A single tryptophan sits on a strand of this binding site, in the company of aliphatic side chains, several arginines and an aspartate. The target is a host attachment protein from Fodinicurvata, and the design is an 83-residue helical minibinder.

Target: MSDKLWIVVADGASARIMRPRLRGEGFVIIHRMNGQRARKHSAELGDQPPGRSYESASVLRHAVEPRSDPQQKEKERFVRRLADRLNRAAKDKAFDALTLVAPSGVSRQLQDQFESSCRARLKEVRAKDLVWVPDSELFSHLGDLKGLPRKKRLARRHSPGQAVESL

Starting binder: MTEQEKLEKKFLELIKDYAPNITEDALKDLAEVMKEYSLKELAELYQEVADWFDKNKDKYDPDTGPLEMYAGIVAIFEKKAEQ

Folding the sequences together gives this model.
Amino acid sequence: MSDKLWIVVADGASARIMRPRLRGEGFVIIHRMNGQRARKHSAELGDQPPGRSYESASVLRHAVEPRSDPQQKEKERFVRRLADRLNRAAKDKAFDALTLVAPSGVSRQLQDQFESSCRARLKEVRAKDLVWVPDSELFSHLGDLKGLPRKKRLARRHSPGQAVESL
Amino acid sequence: MTEQEKLEKKFLELIKDYAPNITEDALKDLAEVMKEYSLKELAELYQEVADWFDKNKDKYDPDTGPLEMYAGIVAIFEKKAEQ
């Protein structure tokens, strides 16, 4: 197991960074990121100054342009945070190989922001939006990724090699 | 509690001290591997991880430090498994 593989499952609002399990099949979620941290709906809104300009921006965003220009800016900010996180991890040699699983627009934006160390480690890109998939089900969607460890490295029970009658 | 189980618990507490935001999934994955080592091997692994933490604690970022620390632990576990 000489290649340390990380897999990122993301969209413009959230990401899971994961790696193959050390034992058995499946993935380990090692980090989660959420692009909506600054806009928590719940009790955290009380932290803001008196809500004049913020309320306006929020309401205006909903009513005005089709873009999603405010949402697009939040997406771009999130993607920059994710790319920066991956760039730092690559510089620290936390992974040798990276797989991106994201809508093509998000993936392209990430790659545009990758530094050379991270870009050199990018091995596979899947243009899919799997953020909706529960953690326990991700392997059924991604079990065919390149670089996944083969089953033998996980076997602690006897392998064949004798006249196995019980079979 | 066996000596092996005591060391496993101590090891997991060390990991949580240095990587407090480590996911439960990541802890379980590491704990499963610990059970495959002899007590001597686990003690060597513990010391190697502890030494690595001590050497790298100044690189600890409050927002991202758990991820780098965890990645370092995984690398140590994978290297040990190759022996």

Every structure and binding effect here is computed, not measured.

## Candidate 1: E36S

Consider E36S. Relative to the starting design, predicted affinity is raised. On binder helix 2, Glu36 lies against target Arg23 and forms a salt bridge with it, whereas Ser36 makes a hydrogen bond. A short polar partner seems to suit this loop arginine, even without a charge. This candidate becomes the current lead.

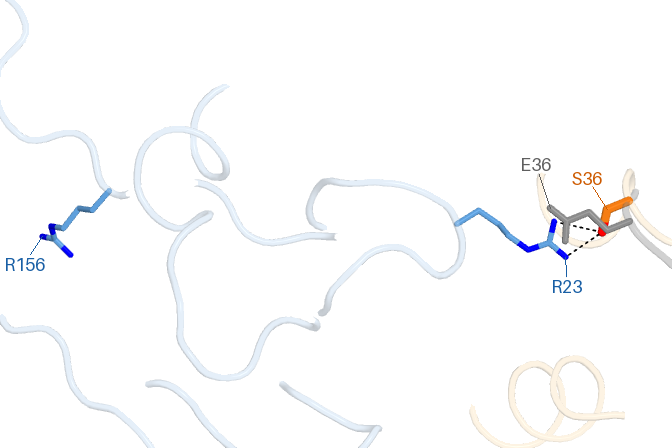
E36S, with the old side chain in gray, the new one in orange, and target Arg23 and Arg156 in blue. In every panel, a dashed line is a polar contact in that particular model; a bond that most other predictions lack is treated as absent in the text.

## Candidate 2: D29W

If the binder undergoes D29W, its complex is predicted to form far less readily. Asp29, on helix 2, pairs with target Arg19 and Arg21, hydrogen-bonds to the Leu22 backbone, and touches Leu22 and Val28. The variant cannot be placed reliably, probably because a bulky, neutral indole cannot replace that carboxylate. Asp29 stays.

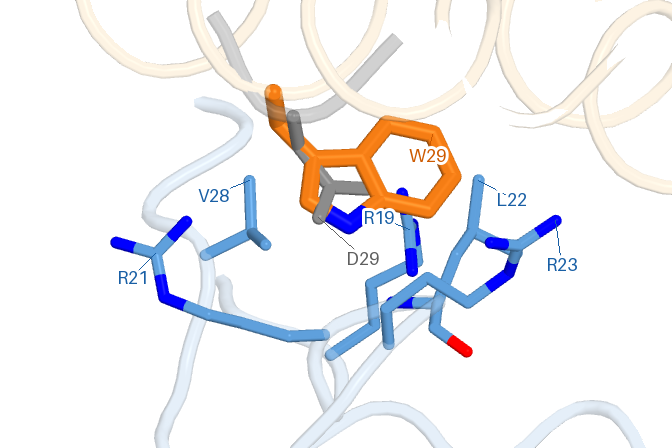
D29W overlaid on the earlier pose, with target Arg19, Arg21, Leu22, Arg23 and Val28.

## Candidate 3: A26F, L67N, F77Y, E78P

Should the binder carry A26F, L67N, F77Y and E78P, its affinity is expected to fall steeply. In the current lead, Ala26 grazes target Val28 and Ile29; Leu67 nestles against target Trp6, Ile30, His31 and Arg85; and Phe77 and Glu78 meet target Leu22. No dependable pose emerges. Crowding, lost nonpolar contact or a proline in helix 4 could each contribute, and none of the edits is kept.

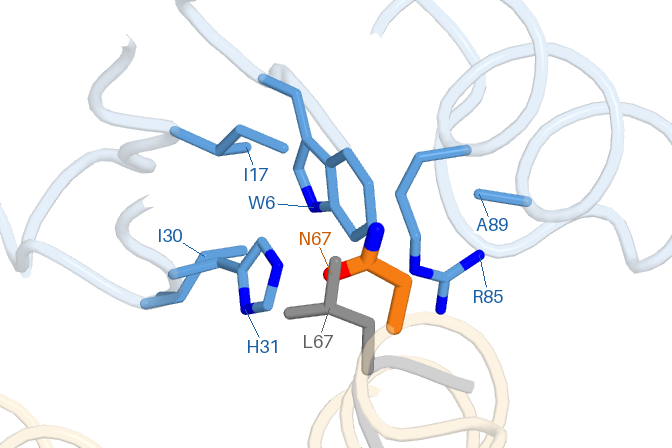
L67N overlaid on the earlier pose, with target Trp6, Ile17, Ile30, His31, Arg85 and Ala89.

## Candidate 4: D17Y, T23S, V33L, V74D

In this binder, D17Y, T23S, V33L and V74D together greatly reduce predicted binding. Binder Asp17 has no lasting target contact, but loop residue Thr23 touches target Ile29 and Ile30 and hydrogen-bonds to the Ile29 backbone. Binder Val33 meets target Leu22 and Arg23, and Val74 meets target Arg19. The new pose is uncertain and the effects cannot be separated, so the current lead stands.

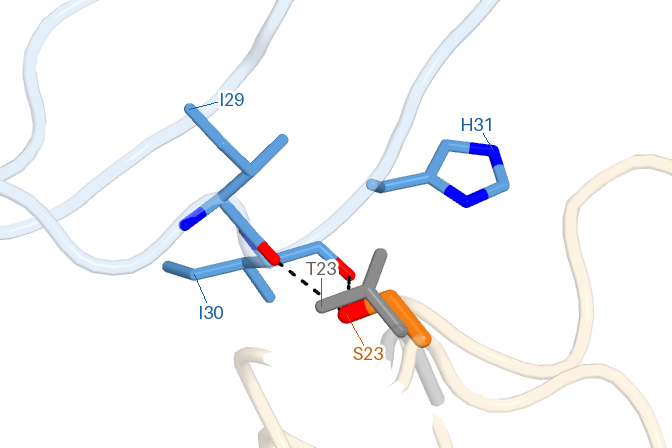
T23S beside target Ile29, Ile30 and His31.

## Candidate 5: Y60Q

Y60Q is unfavorable for predicted binding. Tyr60 reaches from a binder loop to rest on target Asp92, a contact glutamine does not hold. Binder Asp61 and Thr64 gain contacts with target Arg88, but Glu68 loses its salt bridge to target Arg85. The ring may help seat this region, and it is retained.

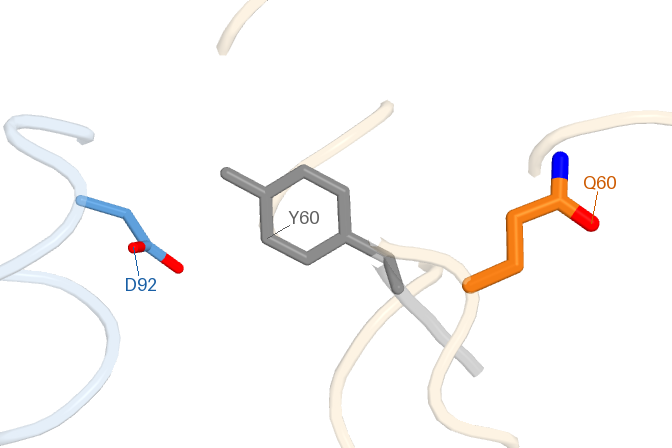
Y60Q beside target Asp92.

## Candidate 6: E13K

As long as E13K is included, the binder is predicted to outbind the current lead. Neither side chain at this helix 1 position keeps a target contact, so contacts do not explain the gain. Lys13 is carried forward with Ser36.

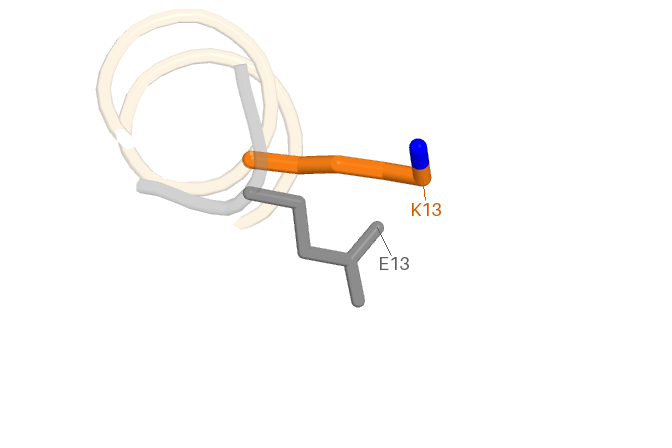
E13K, with no target residue close enough to draw.

## Candidate 7: L30A

Consider L30A. Against the current lead, computed affinity is lowered. Leu30 only brushes target Leu22, and alanine loses even that. The larger side chain may also support helix 2 within the binder. Leu30 stays.

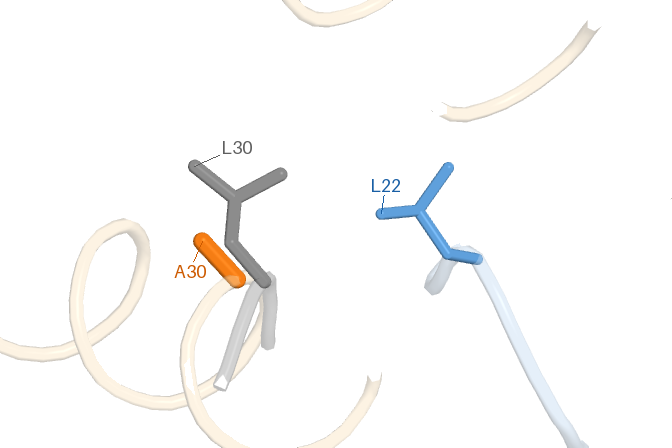
L30A near target Leu22.

## Candidate 8: A26F, S36E, T64E, L67Y

If the binder undergoes A26F, S36E, T64E and L67Y, the complex is expected to form much less readily. The set undoes Ser36, enlarges Ala26 and Leu67, and puts a charge on loop residue Thr64, which touches target Arg88 and bonds through its backbone to Arg85. No trustworthy pose results, and no single edit can be blamed. All are dropped.

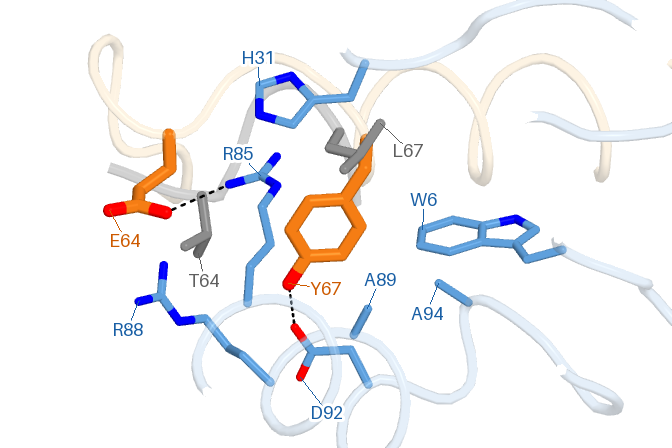
L67Y and T64E among target Trp6, His31, Arg85, Arg88 and Asp92.

## Candidate 9: L67Y

Should the binder carry L67Y alone, its modelled affinity falls sharply. From helix 4, tyrosine still reaches target Trp6 and Arg85 but gives up Ile30 and His31. Binder Glu68 also loses its salt bridge to target Arg85, and Ala71 parts from target Ala94. The ring apparently fits poorly where leucine sits, which could be enough to account for candidate 8. Leu67 stays.

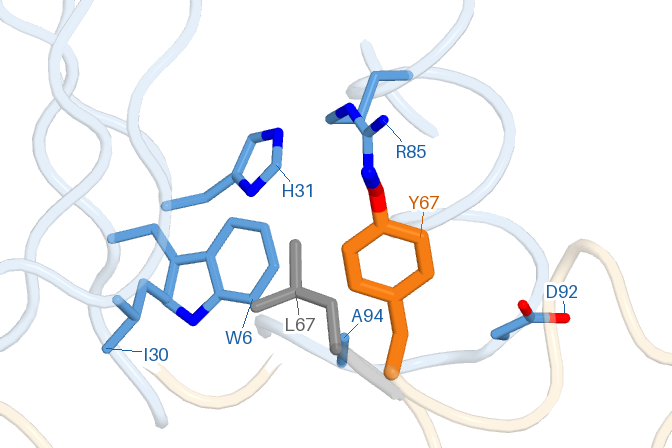
L67Y with target Trp6, Ile30, His31, Arg85, Asp92 and Ala94.

## Candidate 10: A19M, Y37F, Q47E, P66L

In this binder, A19M, Y37F, Q47E and P66L together boost predicted binding. Met19, Phe37 and Glu47 make no persistent target contact, though Tyr37 had skimmed target Arg23. On helix 4, Leu66 lightly touches target Ile30, His31 and Arg85, where proline had no stable contact.

Elsewhere, binder Tyr60 gains a hydrogen bond to target Asp92, the Thr64 backbone gains one to target Arg88, and Glu68 escapes a close like-charge approach to Asp92. Binder Val74 and Phe77 let go of target Arg19 and Leu22, respectively. Better polar pairing may explain the gain, but the credit belongs to the set, which joins the current lead.

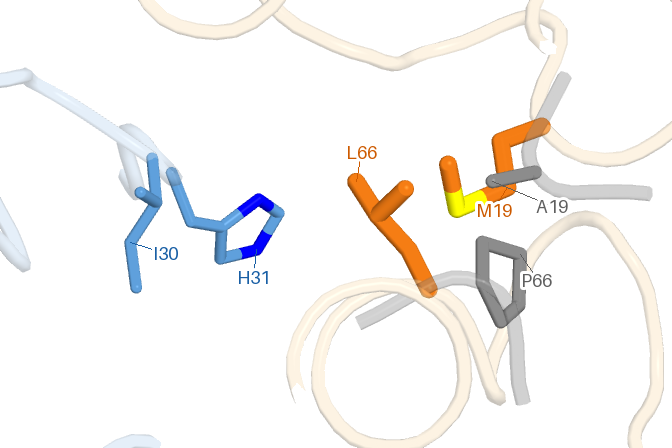
P66L and A19M, with target Ile30 and His31.

## Candidate 11: A71L

A71L is predicted to be strongly unfavorable for binding. Ala71, on helix 4, sits against target Ala94. Leucine also reaches target Trp6, but the pose shifts: binder Tyr60 leaves target Asp92, Glu68 comes close to that like charge again, and the Thr64 backbone loses its bond to target Arg85. The added bulk seems to push the binder out of place, so Ala71 stays.

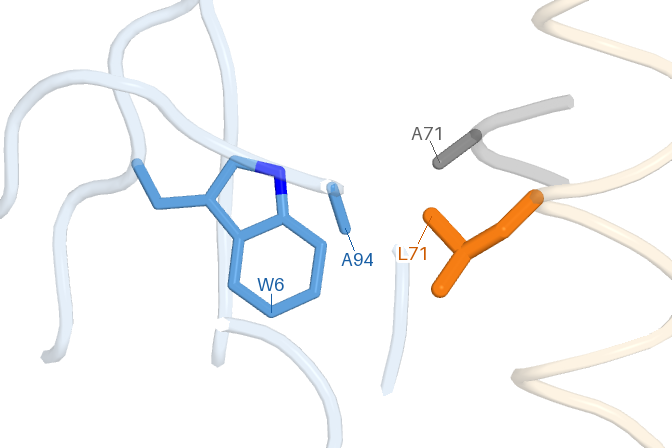
A71L beside target Trp6 and Ala94.

## Candidate 12: A26D

As long as A26D is included, the binder is expected to trail the current lead by a wide margin. Ala26, on helix 2, just reaches target Val28 and Ile29, and the aspartate variant finds no convincing pose. There is probably little room against this nonpolar strand, especially for a charge. The edit is discarded.

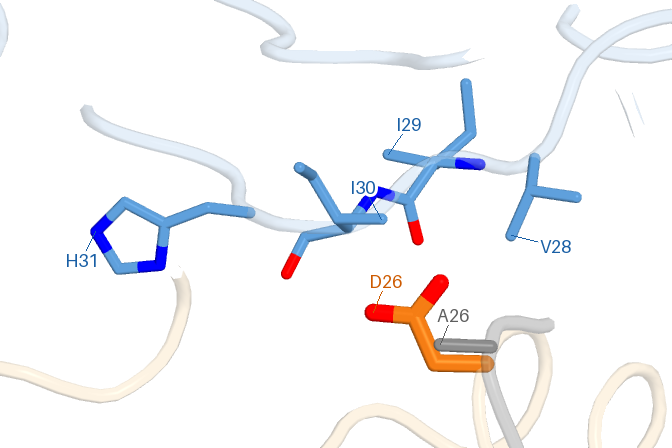
A26D overlaid on the earlier pose, with target Val28, Ile29, Ile30 and His31.

## Candidate 13: A26T, L30T, E32R, E68R

Consider A26T, L30T, E32R and E68R. Relative to the current lead, predicted affinity is greatly lowered. Binder Glu68 forms salt bridges with target Arg85 and Arg88 and a hydrogen bond to the Ala89 backbone, so an arginine there would plausibly be repelled. However, the lightly contacting Ala26 and Leu30 change too, as does the unengaged Glu32. Without a reliable pose the cause remains open, and the set is dropped.

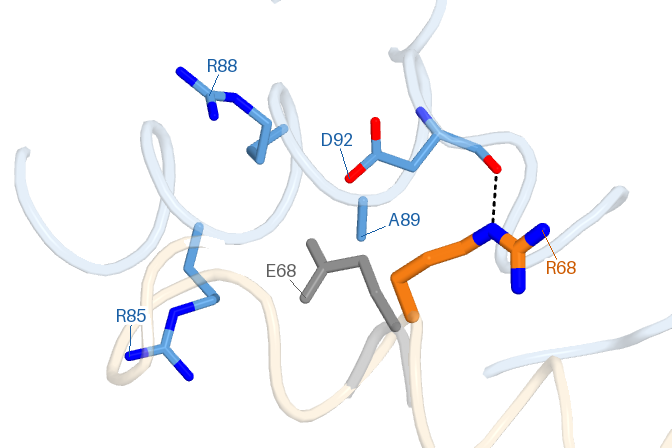
E68R with target Arg85, Arg88, Ala89 and Asp92.

## Candidate 14: L67V

If the binder undergoes L67V, the modelled complex forms far less readily. Valine keeps target Trp6 and His31 but misses Ile30 and Arg85. Binder Tyr60 also loses target Asp92, while Glu68 approaches that like charge. Since both smaller and larger replacements fare badly, this patch seems to select for leucine's reach and shape. Leu67 stays.

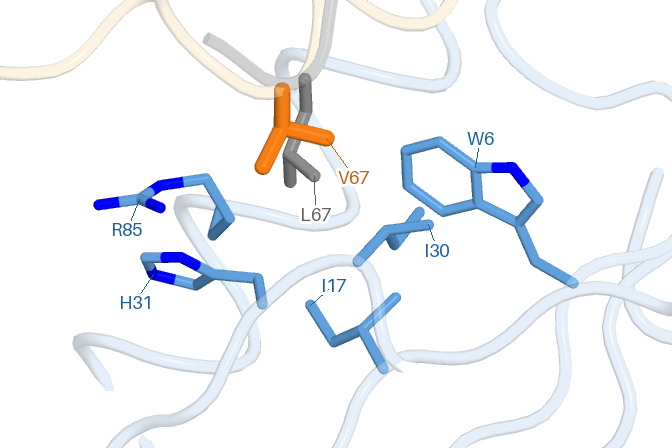
L67V among target Trp6, Ile17, Ile30, His31 and Arg85.

## Candidate 15: V33L

Should the binder carry V33L, its predicted affinity holds about steady. Either side chain lies against target Leu22 and Arg23, suggesting that this helix 2 position has room to spare and that candidate 4 suffers mainly from its other edits. The current lead keeps Val33.

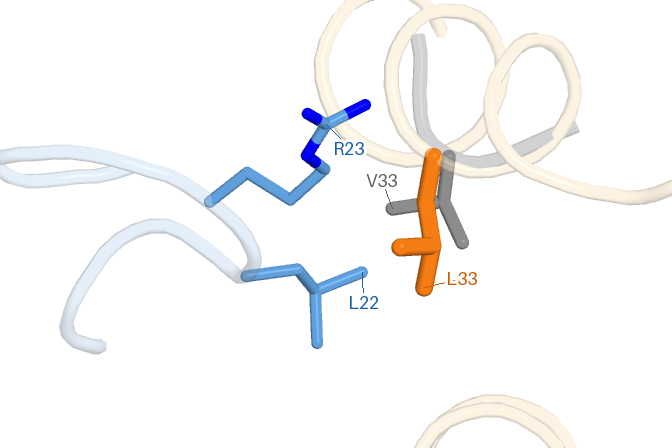
V33L beside target Leu22 and Arg23.

## Candidate 16: E32D

In this binder, E32D leaves computed binding essentially unaltered. Glu32, on helix 2, has no regular target partner, whereas Asp32 forms a salt bridge with target Arg21. That arginine already pairs with binder Asp25 and Asp29, so another acid may add little. The edit is not kept.

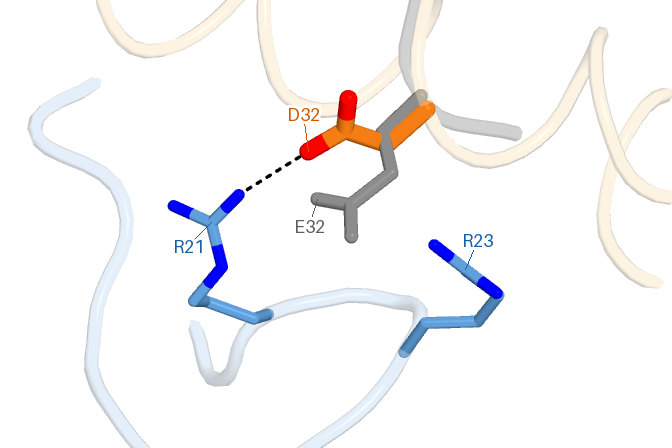
E32D near target Arg21 and Arg23.

## The resulting design

The best design overall is candidate 10, which carries E13K, A19M, E36S, Y37F, Q47E and P66L. It is predicted to bind far better than the start, and its interface is modelled with confidence.

Final binder: MTEQEKLEKKFLKLIKDYMPNITEDALKDLAEVMKSFSLKELAELYEEVADWFDKNKDKYDPDTGLLEMYAGIVAIFEKKAEQ

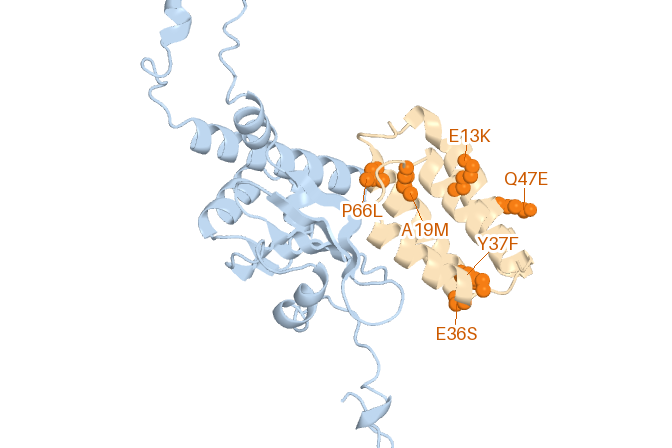
The whole final complex, with the target in pale blue, the binder in pale orange and the side chains that differ from the start as orange spheres.

## What this target wants

The predictions favor closely fitted nonpolar contacts, flanked by acids that meet the target's arginines. On binder helix 4, that means leucine at 67 against target Trp6, Ile30, His31 and Arg85, and a small alanine at 71 against target Ala94. Binder Glu68 pairs with target Arg85 and Arg88, though it is never edited alone, and tyrosine is preferred to glutamine at 60, beside target Asp92.

On helix 2, they favor aspartate at 29 for target Arg19 and Arg21, alanine at 26, leucine at 30, and serine over glutamate at 36. Binder Thr23 and Asp25 hydrogen-bond to the backbone of target Ile29, while positions 32 and 33 tolerate conservative swaps. Away from the interface, lysine is favored at 13.

The predictions argue against bulk at 71, an acid at 26, a large neutral ring at 29, and either tyrosine or valine at 67. They also show that an extra contact need not help, particularly when it displaces those already made.